# Nanobody replacements against a Halomonas methyltransferase

The target is methylated-DNA--protein-cysteine methyltransferase from Halomonas: MSHDTLDYYRPPDADALGLVLIRASAEGVTEIDFVDAETEPARPGPLTELAREQLAEYFAGSRRDFDLPLAPQGTDFQRRVWEALAGIPFGETRNYAELAEQLGSKGGQRAVGAANGRNPIAIVVPCHRVIGSDGRMTGYAGGIGRKRWLLAFEAGEVPMLLG

The starting nanobody is: QLQLQESGPGLVKPSETLSLTCTVSGGFVGNIGMLYGWIRQPPGKGLEWIGDISFSGSTNYNPSLENRVTISVDTSKNQFSLKLSSVTAADTAVYYCARGHLSSRGDPGKAVRGQGTLVTVSS

A model of the two together, with the target as the first chain:
Amino acid sequence: MSHDTLDYYRPPDADALGLVLIRASAEGVTEIDFVDAETEPARPGPLTELAREQLAEYFAGSRRDFDLPLAPQGTDFQRRVWEALAGIPFGETRNYAELAEQLGSKGGQRAVGAANGRNPIAIVVPCHRVIGSDGRMTGYAGGIGRKRWLLAFEAGEVPMLLG
Amino acid sequence: QLQLQESGPGLVKPSETLSLTCTVSGGFVGNIGMLYGWIRQPPGKGLEWIGDISFSGSTNYNPSLENRVTISVDTSKNQFSLKLSSVTAADTAVYYCARGHLSSRGDPGKAVRGQGTLVTVSS
């Protein structure tokens, strides 16, 4: 068994978002993913605890930017795409063509879209903030329903989940 | 709560390499979407951006310094560093480490800076 940790986080709207799995290595958070069930026993550690805390603050409306060490596995191109995603502010969106242009035209919007869909760290790396050039809700690993919910939440269209 | 602390020698001989380390607390160097970099202020002059490095390892250096500058990150120590080679008296300045948002790259006025450390280049 490596030094990997994992834990689960239950967002306030479980019907819309379900359950969130968090994994971390010694280097940082490696995965935040929507899952249907706790299929592995939790092995929490300092980074999974910090990630859970920051996710709770995000859904409570008191955090818009995450301060977590991240260690997503991927190609150099995928990591550049995920970094570009992290530059999209809370409550804003970009389309795939804008991101492809930001990263250089050679990557093309299809390759950017593929990398966006392979994002292993949902919410914190905000792939939900990328939409089609015509506003279409496409290409979200956690499903279009979750993407729509997160965008509405960030736009202030969902009641704050603070007590 | 974010704190940046510069460390390194305050005196460097001409032609040698200036080497500084920034230790980050209250935040993480591995934070995607942030830039980690260096700014300096020569005596009697304004702030000069030296360069920065992103999570992905992408660097952006001041063109006037680019052939002498190396910025690197050590996520395990929550540190990043500056090496400026072949220094002259013109490199005497207060050096600041800094963290900025990726969307504000190249703008030293929008970065959070450390306290600064004076580095004197003297023969």

The site combines a target loop running from R64 to P72, a helix carrying R79, W82, E83 and A86, and nearby residues including L50 and V124. It offers both hydrophobic surface and acidic side chains, and all three of the binder's CDR loops reach it. Numbering is sequential along each chain and follows no antibody scheme.

The structures here are computed, so every effect on binding is a prediction, not a measurement. Each design makes replacements in the binder and is compared with the parent sequence, meaning the best one so far.

## G30→S

What happens when G30 in CDR1 becomes serine? Predicted affinity increases sharply, and this design becomes the parent sequence. Both residues make the same backbone-to-backbone hydrogen bond with target L70, so the contacts do not explain the gain. Serine is less flexible than glycine and may steady the loop.

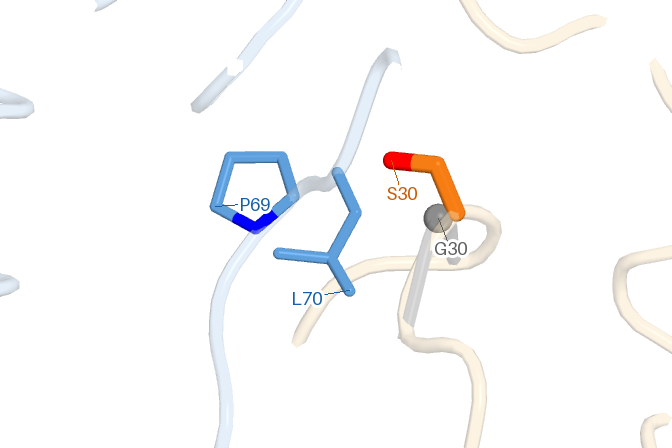
G30→S beside target P69 and L70, with the old side chain gray, the new one orange and target residues blue. In every panel, a dashed line is a polar contact in that particular model; some don't hold up in repeat predictions, and the text doesn't count them.

## N31→S

How does serine fare at the next CDR1 position? The design scores about level with the parent sequence, so N31 stays. Both residues hydrogen-bond to target D67 and the backbone of target F66. Serine adds a bond to the backbone of target L68, and the binder's F28 backbone gains one to D67, but binder H101 loses its bond to target D65. These changes may offset each other.

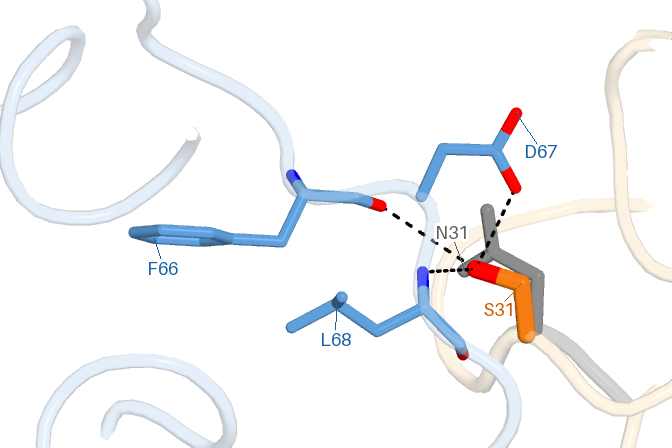
N31→S with target F66, D67 and L68.

## M34→Y

What does tyrosine do in place of M34 in CDR1? The design is more likely to bind, by the model, and Y34 is carried forward. Methionine has no lasting contact with the target, tyrosine only grazes target D67, and binder H101 loses its hydrogen bond to target D65. The contacts offer little explanation, though the ring might help support the loop.

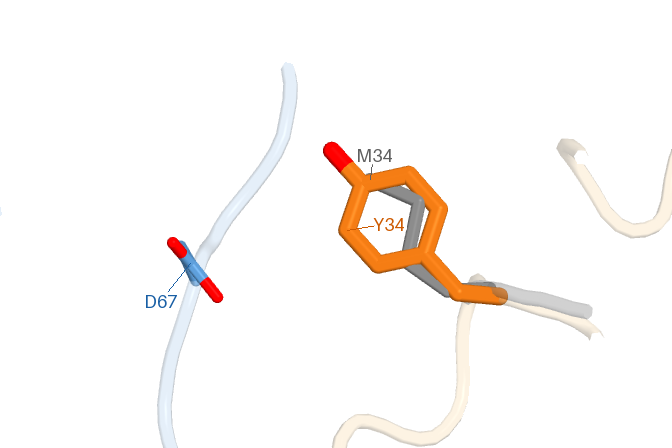
M34→Y near target D67.

## S103→F

How does the binder respond to phenylalanine at 103 in CDR3? It scores below the parent sequence, and S103 stays. Serine just brushes target G87, whereas the ring lies against target G87, I88 and P89. The added contact brings no predicted benefit, perhaps because fitting a bulky group here strains CDR3.

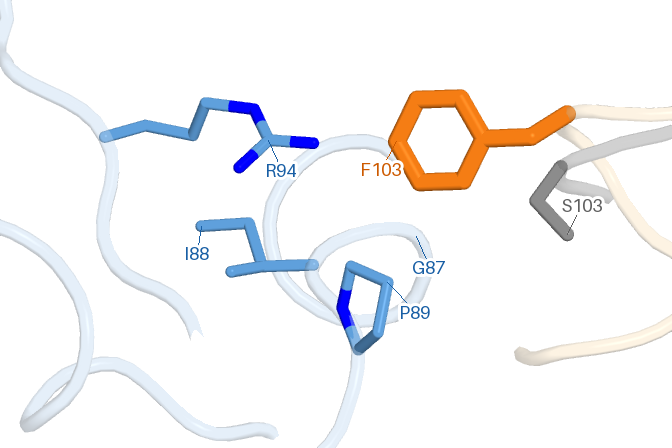
S103→F with target G87, I88, P89 and R94.

## N31→S and G33→Y

What if serine at 31 comes with tyrosine at 33, also in CDR1? Predicted affinity increases, and both replacements enter the parent sequence. G33 hardly reaches target A86, while Y33 rests against target D65, F66 and A86 and hydrogen-bonds to the backbone of target V124. S31 keeps the bond to the target's F66 backbone but lacks the one to D67.

Elsewhere, binder Y34 and R99 gain contacts with target D67, and binder H101 bonds to target D65 again. Binder S30 and I32 lose contact with target P69 and V125, respectively. Since N31→S alone makes little difference, tyrosine is the likelier contributor, although it is not tested separately.

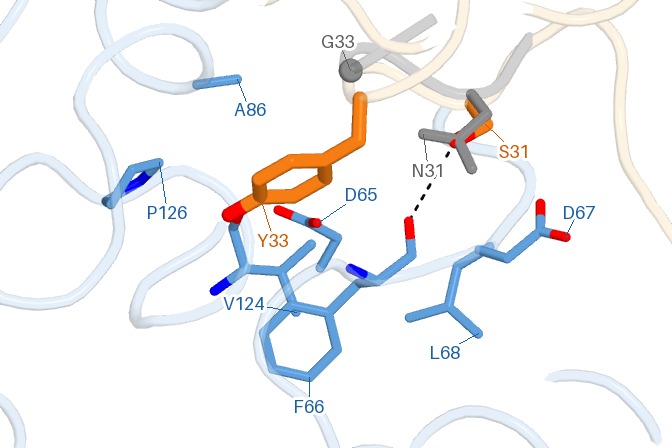
N31→S and G33→Y among target D65, F66, D67, A86 and V124.

## F28→N

What follows when F28 in CDR1 becomes asparagine? The design is less likely to bind, by the model, and is set aside. Phenylalanine covers target L50, D67, L68 and P69. Asparagine still meets L68 and P69 and forms hydrogen bonds with D67, but no longer reaches L50. The polar bonds apparently do not repay the lost hydrophobic contact.

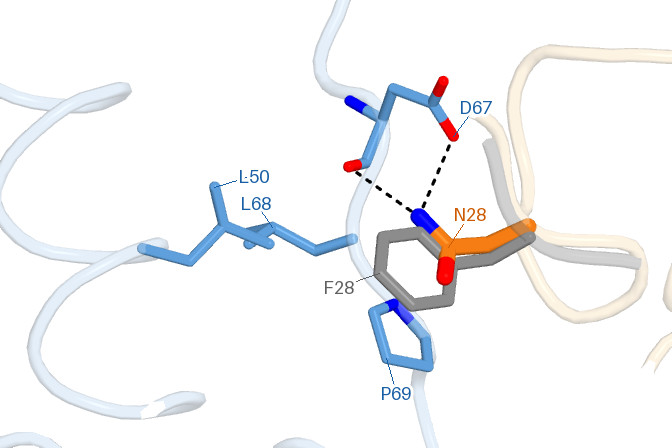
F28→N with target L50, D67, L68 and P69.

## F28→S

How does serine compare with phenylalanine at the same position? Predicted affinity decreases, so F28 remains. S28 touches target P69 and bonds through its backbone to target D67, but loses target L50 and L68. As with asparagine, a small polar residue seems a poor match for this nonpolar patch.

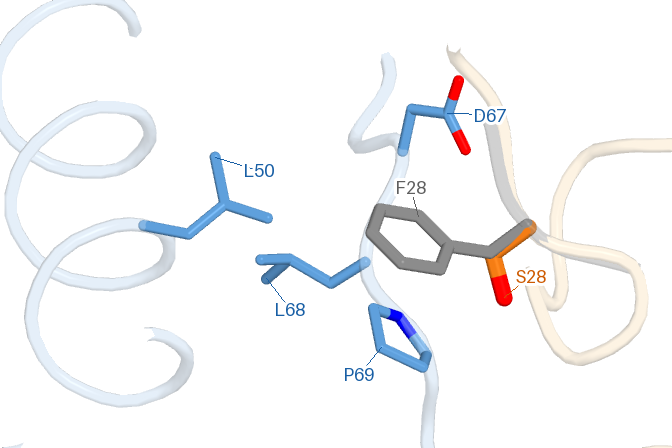
F28→S with target L50, D67, L68 and P69.

## G26→D and F28→S

What if F28→S is paired with aspartate at 26 in CDR1? The design scores far below the parent sequence, and neither replacement is kept. S28 behaves as it does alone, and residue 26 only skims target D67 before and after. The steeper fall points to an added cost from D26, possibly repulsion from D67 or the loss of a backbone shape that glycine allows.

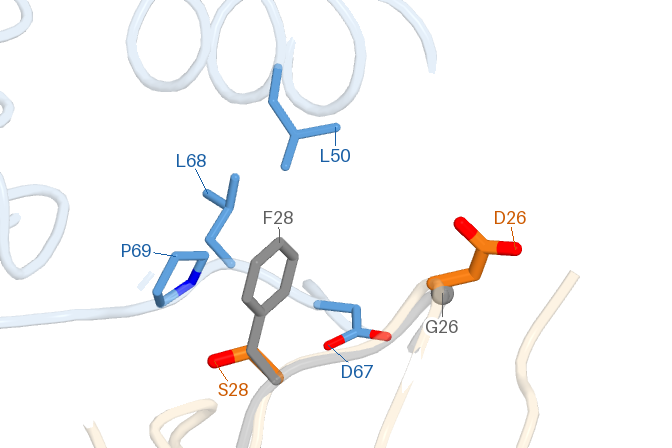
G26→D and F28→S with target L50, D67, L68 and P69.

## F55→V and L102→N

What comes of valine at 55 in CDR2 together with asparagine at 102 in CDR3? The design is much less likely to bind, by the model, and both are dropped. Valine keeps the backbone hydrogen bond to target E83 but loses the ring's contacts with target L70, P72 and R79. L102 leans on target E83 and A86, whereas N102 bonds to the E83 backbone and meets target A86 and G87.

Binder I32 also trades target W82 for V125, and close packing against target E83 passes from binder S56 to S54. Losing the ring is a plausible cause, but the two replacements cannot be judged separately.

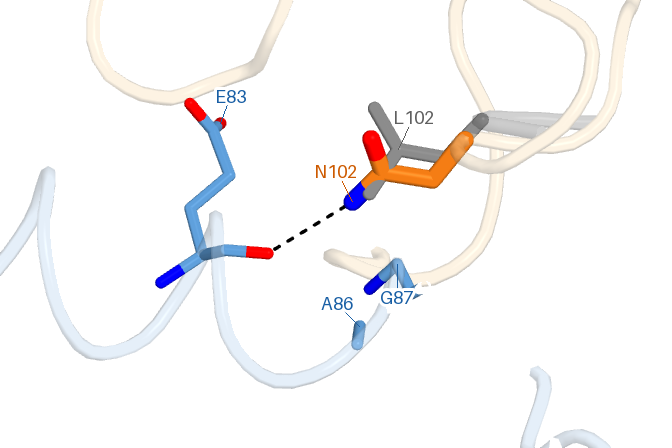
L102→N with target E83, A86 and G87.

## S58→R

What is the effect of arginine at 58 in CDR2? Predicted affinity decreases steeply, and S58 stays. Serine sits at the fringe of target E83, yet arginine forms no salt bridge there, nor any stable target contact. The binder shifts, losing its S30 backbone bond to target L70 and its F55 contacts with target L70 and R79. The long side chain may not fit the original arrangement.

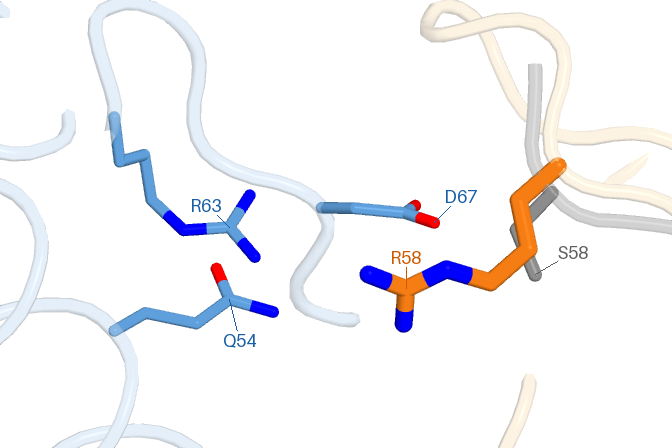
S58→R, with the old binder laid onto the new pose and target Q54, R63 and D67 drawn.

## Y33→G and H101→Y

What if position 33 returns to glycine while H101 in CDR3 becomes tyrosine? This pair scores far below the parent sequence and is not kept. Glycine gives up the contacts with target D65, F66 and V124 and scarcely reaches target A86. Y101 still lies against D65 but lacks histidine's hydrogen bond, while binder I32 regains target V125. Either replacement could contribute to the fall.

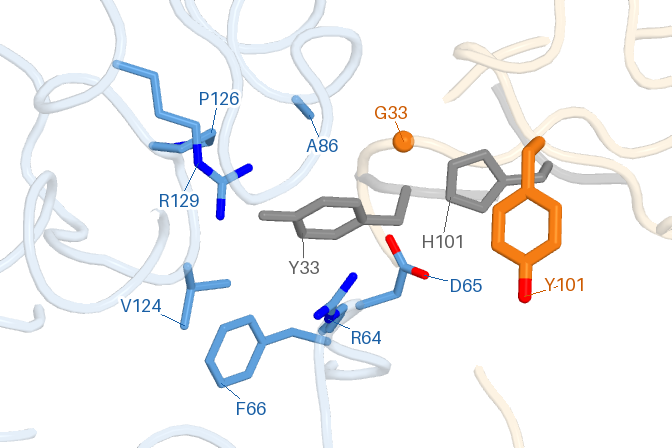
Y33→G and H101→Y with target residues including D65, F66, A86 and V124.

## S54→D

How does aspartate fare at 54 in CDR2? By the model, the design is far less likely to bind, so S54 remains. Serine hydrogen-bonds to target E83, whereas aspartate places a negative charge against that acidic side chain. Binder S56 loses its hydrogen bonds to E83 as well. Charge repulsion probably disrupts this local network.

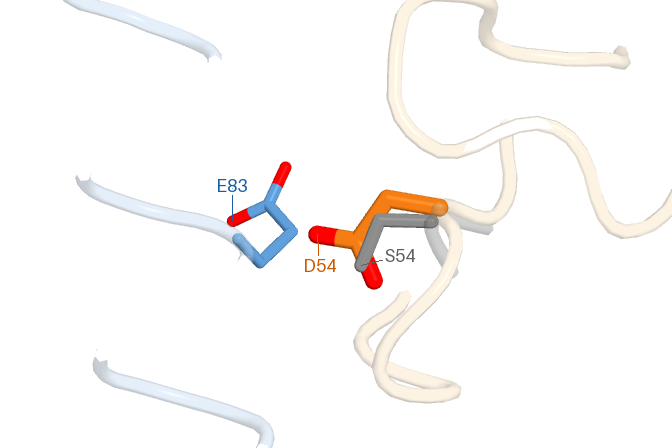
S54→D beside target E83.

## Y33→F

What happens with phenylalanine in place of Y33 in CDR1? Predicted affinity decreases, and tyrosine is retained. The ring still meets target D65, F66 and A86, but without the hydroxyl the bond to the target's V124 backbone is gone. Binder H101 also stops resting against D65. This suggests that the hydroxyl adds something beyond the ring's packing.

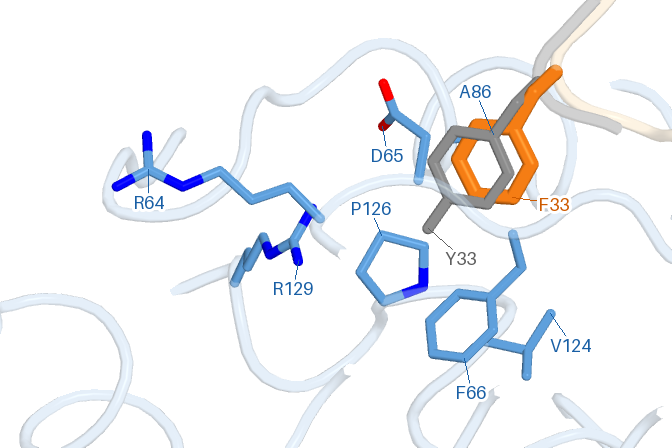
Y33→F with target residues including D65, F66, A86 and V124.

## F28→M and S30→L

How do methionine at 28 and leucine at 30 work together in CDR1? The design scores far below the parent sequence, which stays unchanged. Methionine keeps target L50 and P69 but loses D67 and L68. Leucine touches P69 and forfeits the backbone bond to target L70. Binder I32 loses target W82 and E83, and binder S56 loses its backbone bond to E83. CDR1 may sit differently, though neither replacement can be singled out.

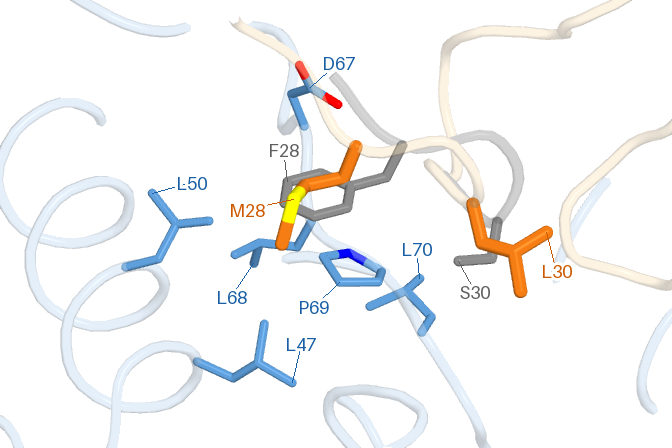
F28→M and S30→L with target L47, L50, D67, L68, P69 and L70.

## R99→Y

What does tyrosine do in place of R99 in CDR3? The design is less likely to bind, by the model, and R99 stays. Arginine forms a salt bridge with target D67, while tyrosine finds no consistent partner on the target. Binder Y34 also loses its contact with D67. A positive charge appears to suit this acidic loop.

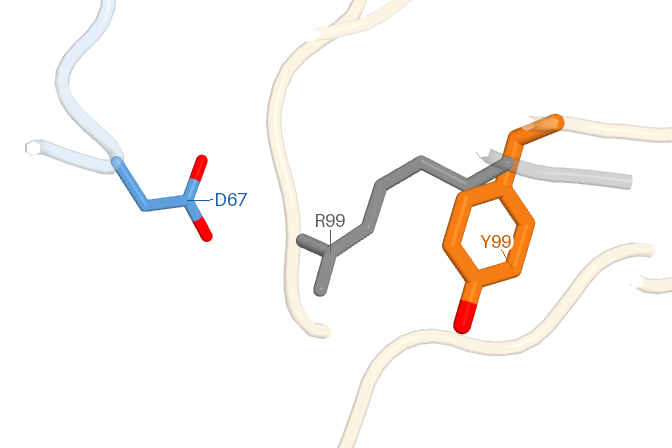
R99→Y near target D67.

## G30→S, N31→S, G33→Y and M34→Y together

The best design overall carries these four CDR1 replacements and scores far above the start, with a confidently predicted interface.

Its sequence is: QLQLQESGPGLVKPSETLSLTCTVSGGFVSSIYYLYGWIRQPPGKGLEWIGDISFSGSTNYNPSLENRVTISVDTSKNQFSLKLSSVTAADTAVYYCARGHLSSRGDPGKAVRGQGTLVTVSS

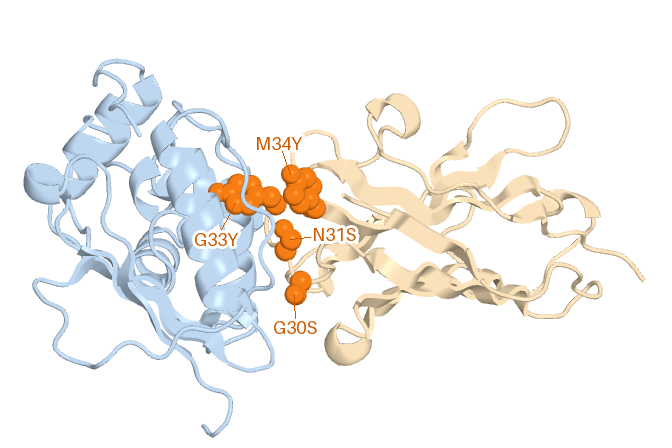
The whole final complex, with the target pale blue, the binder pale orange and the side chains from G30→S, N31→S, G33→Y and M34→Y as orange spheres.

## What this target wants from a binder

In CDR1, the predictions favor phenylalanine at 28 over the target's L50, L68 and P69 patch, serine at 30 with its backbone bonded to target L70, and tyrosine at 33 reaching the backbone of target V124. Tyrosine is preferred to methionine at 34, while 31 accepts asparagine or serine. Binder I32, never varied, supplies hydrophobic contact between the target's loop and helix.

In CDR2, the favored design surrounds target E83 with small, neutral hydrogen-bond donors at 54 and 56, and lays F55 against target L70, P72 and R79. In CDR3, it pairs R99 with target D67, H101 with target D65, and L102 with target E83 and A86.

The predictions disfavor small polar residues at 28, an acid at 54 and probably at 26, arginine at 58, tyrosine at 99 and phenylalanine at 103. The evidence against M28, L30, V55, Y101 and N102 in the binder is less direct, because each appears only alongside another replacement.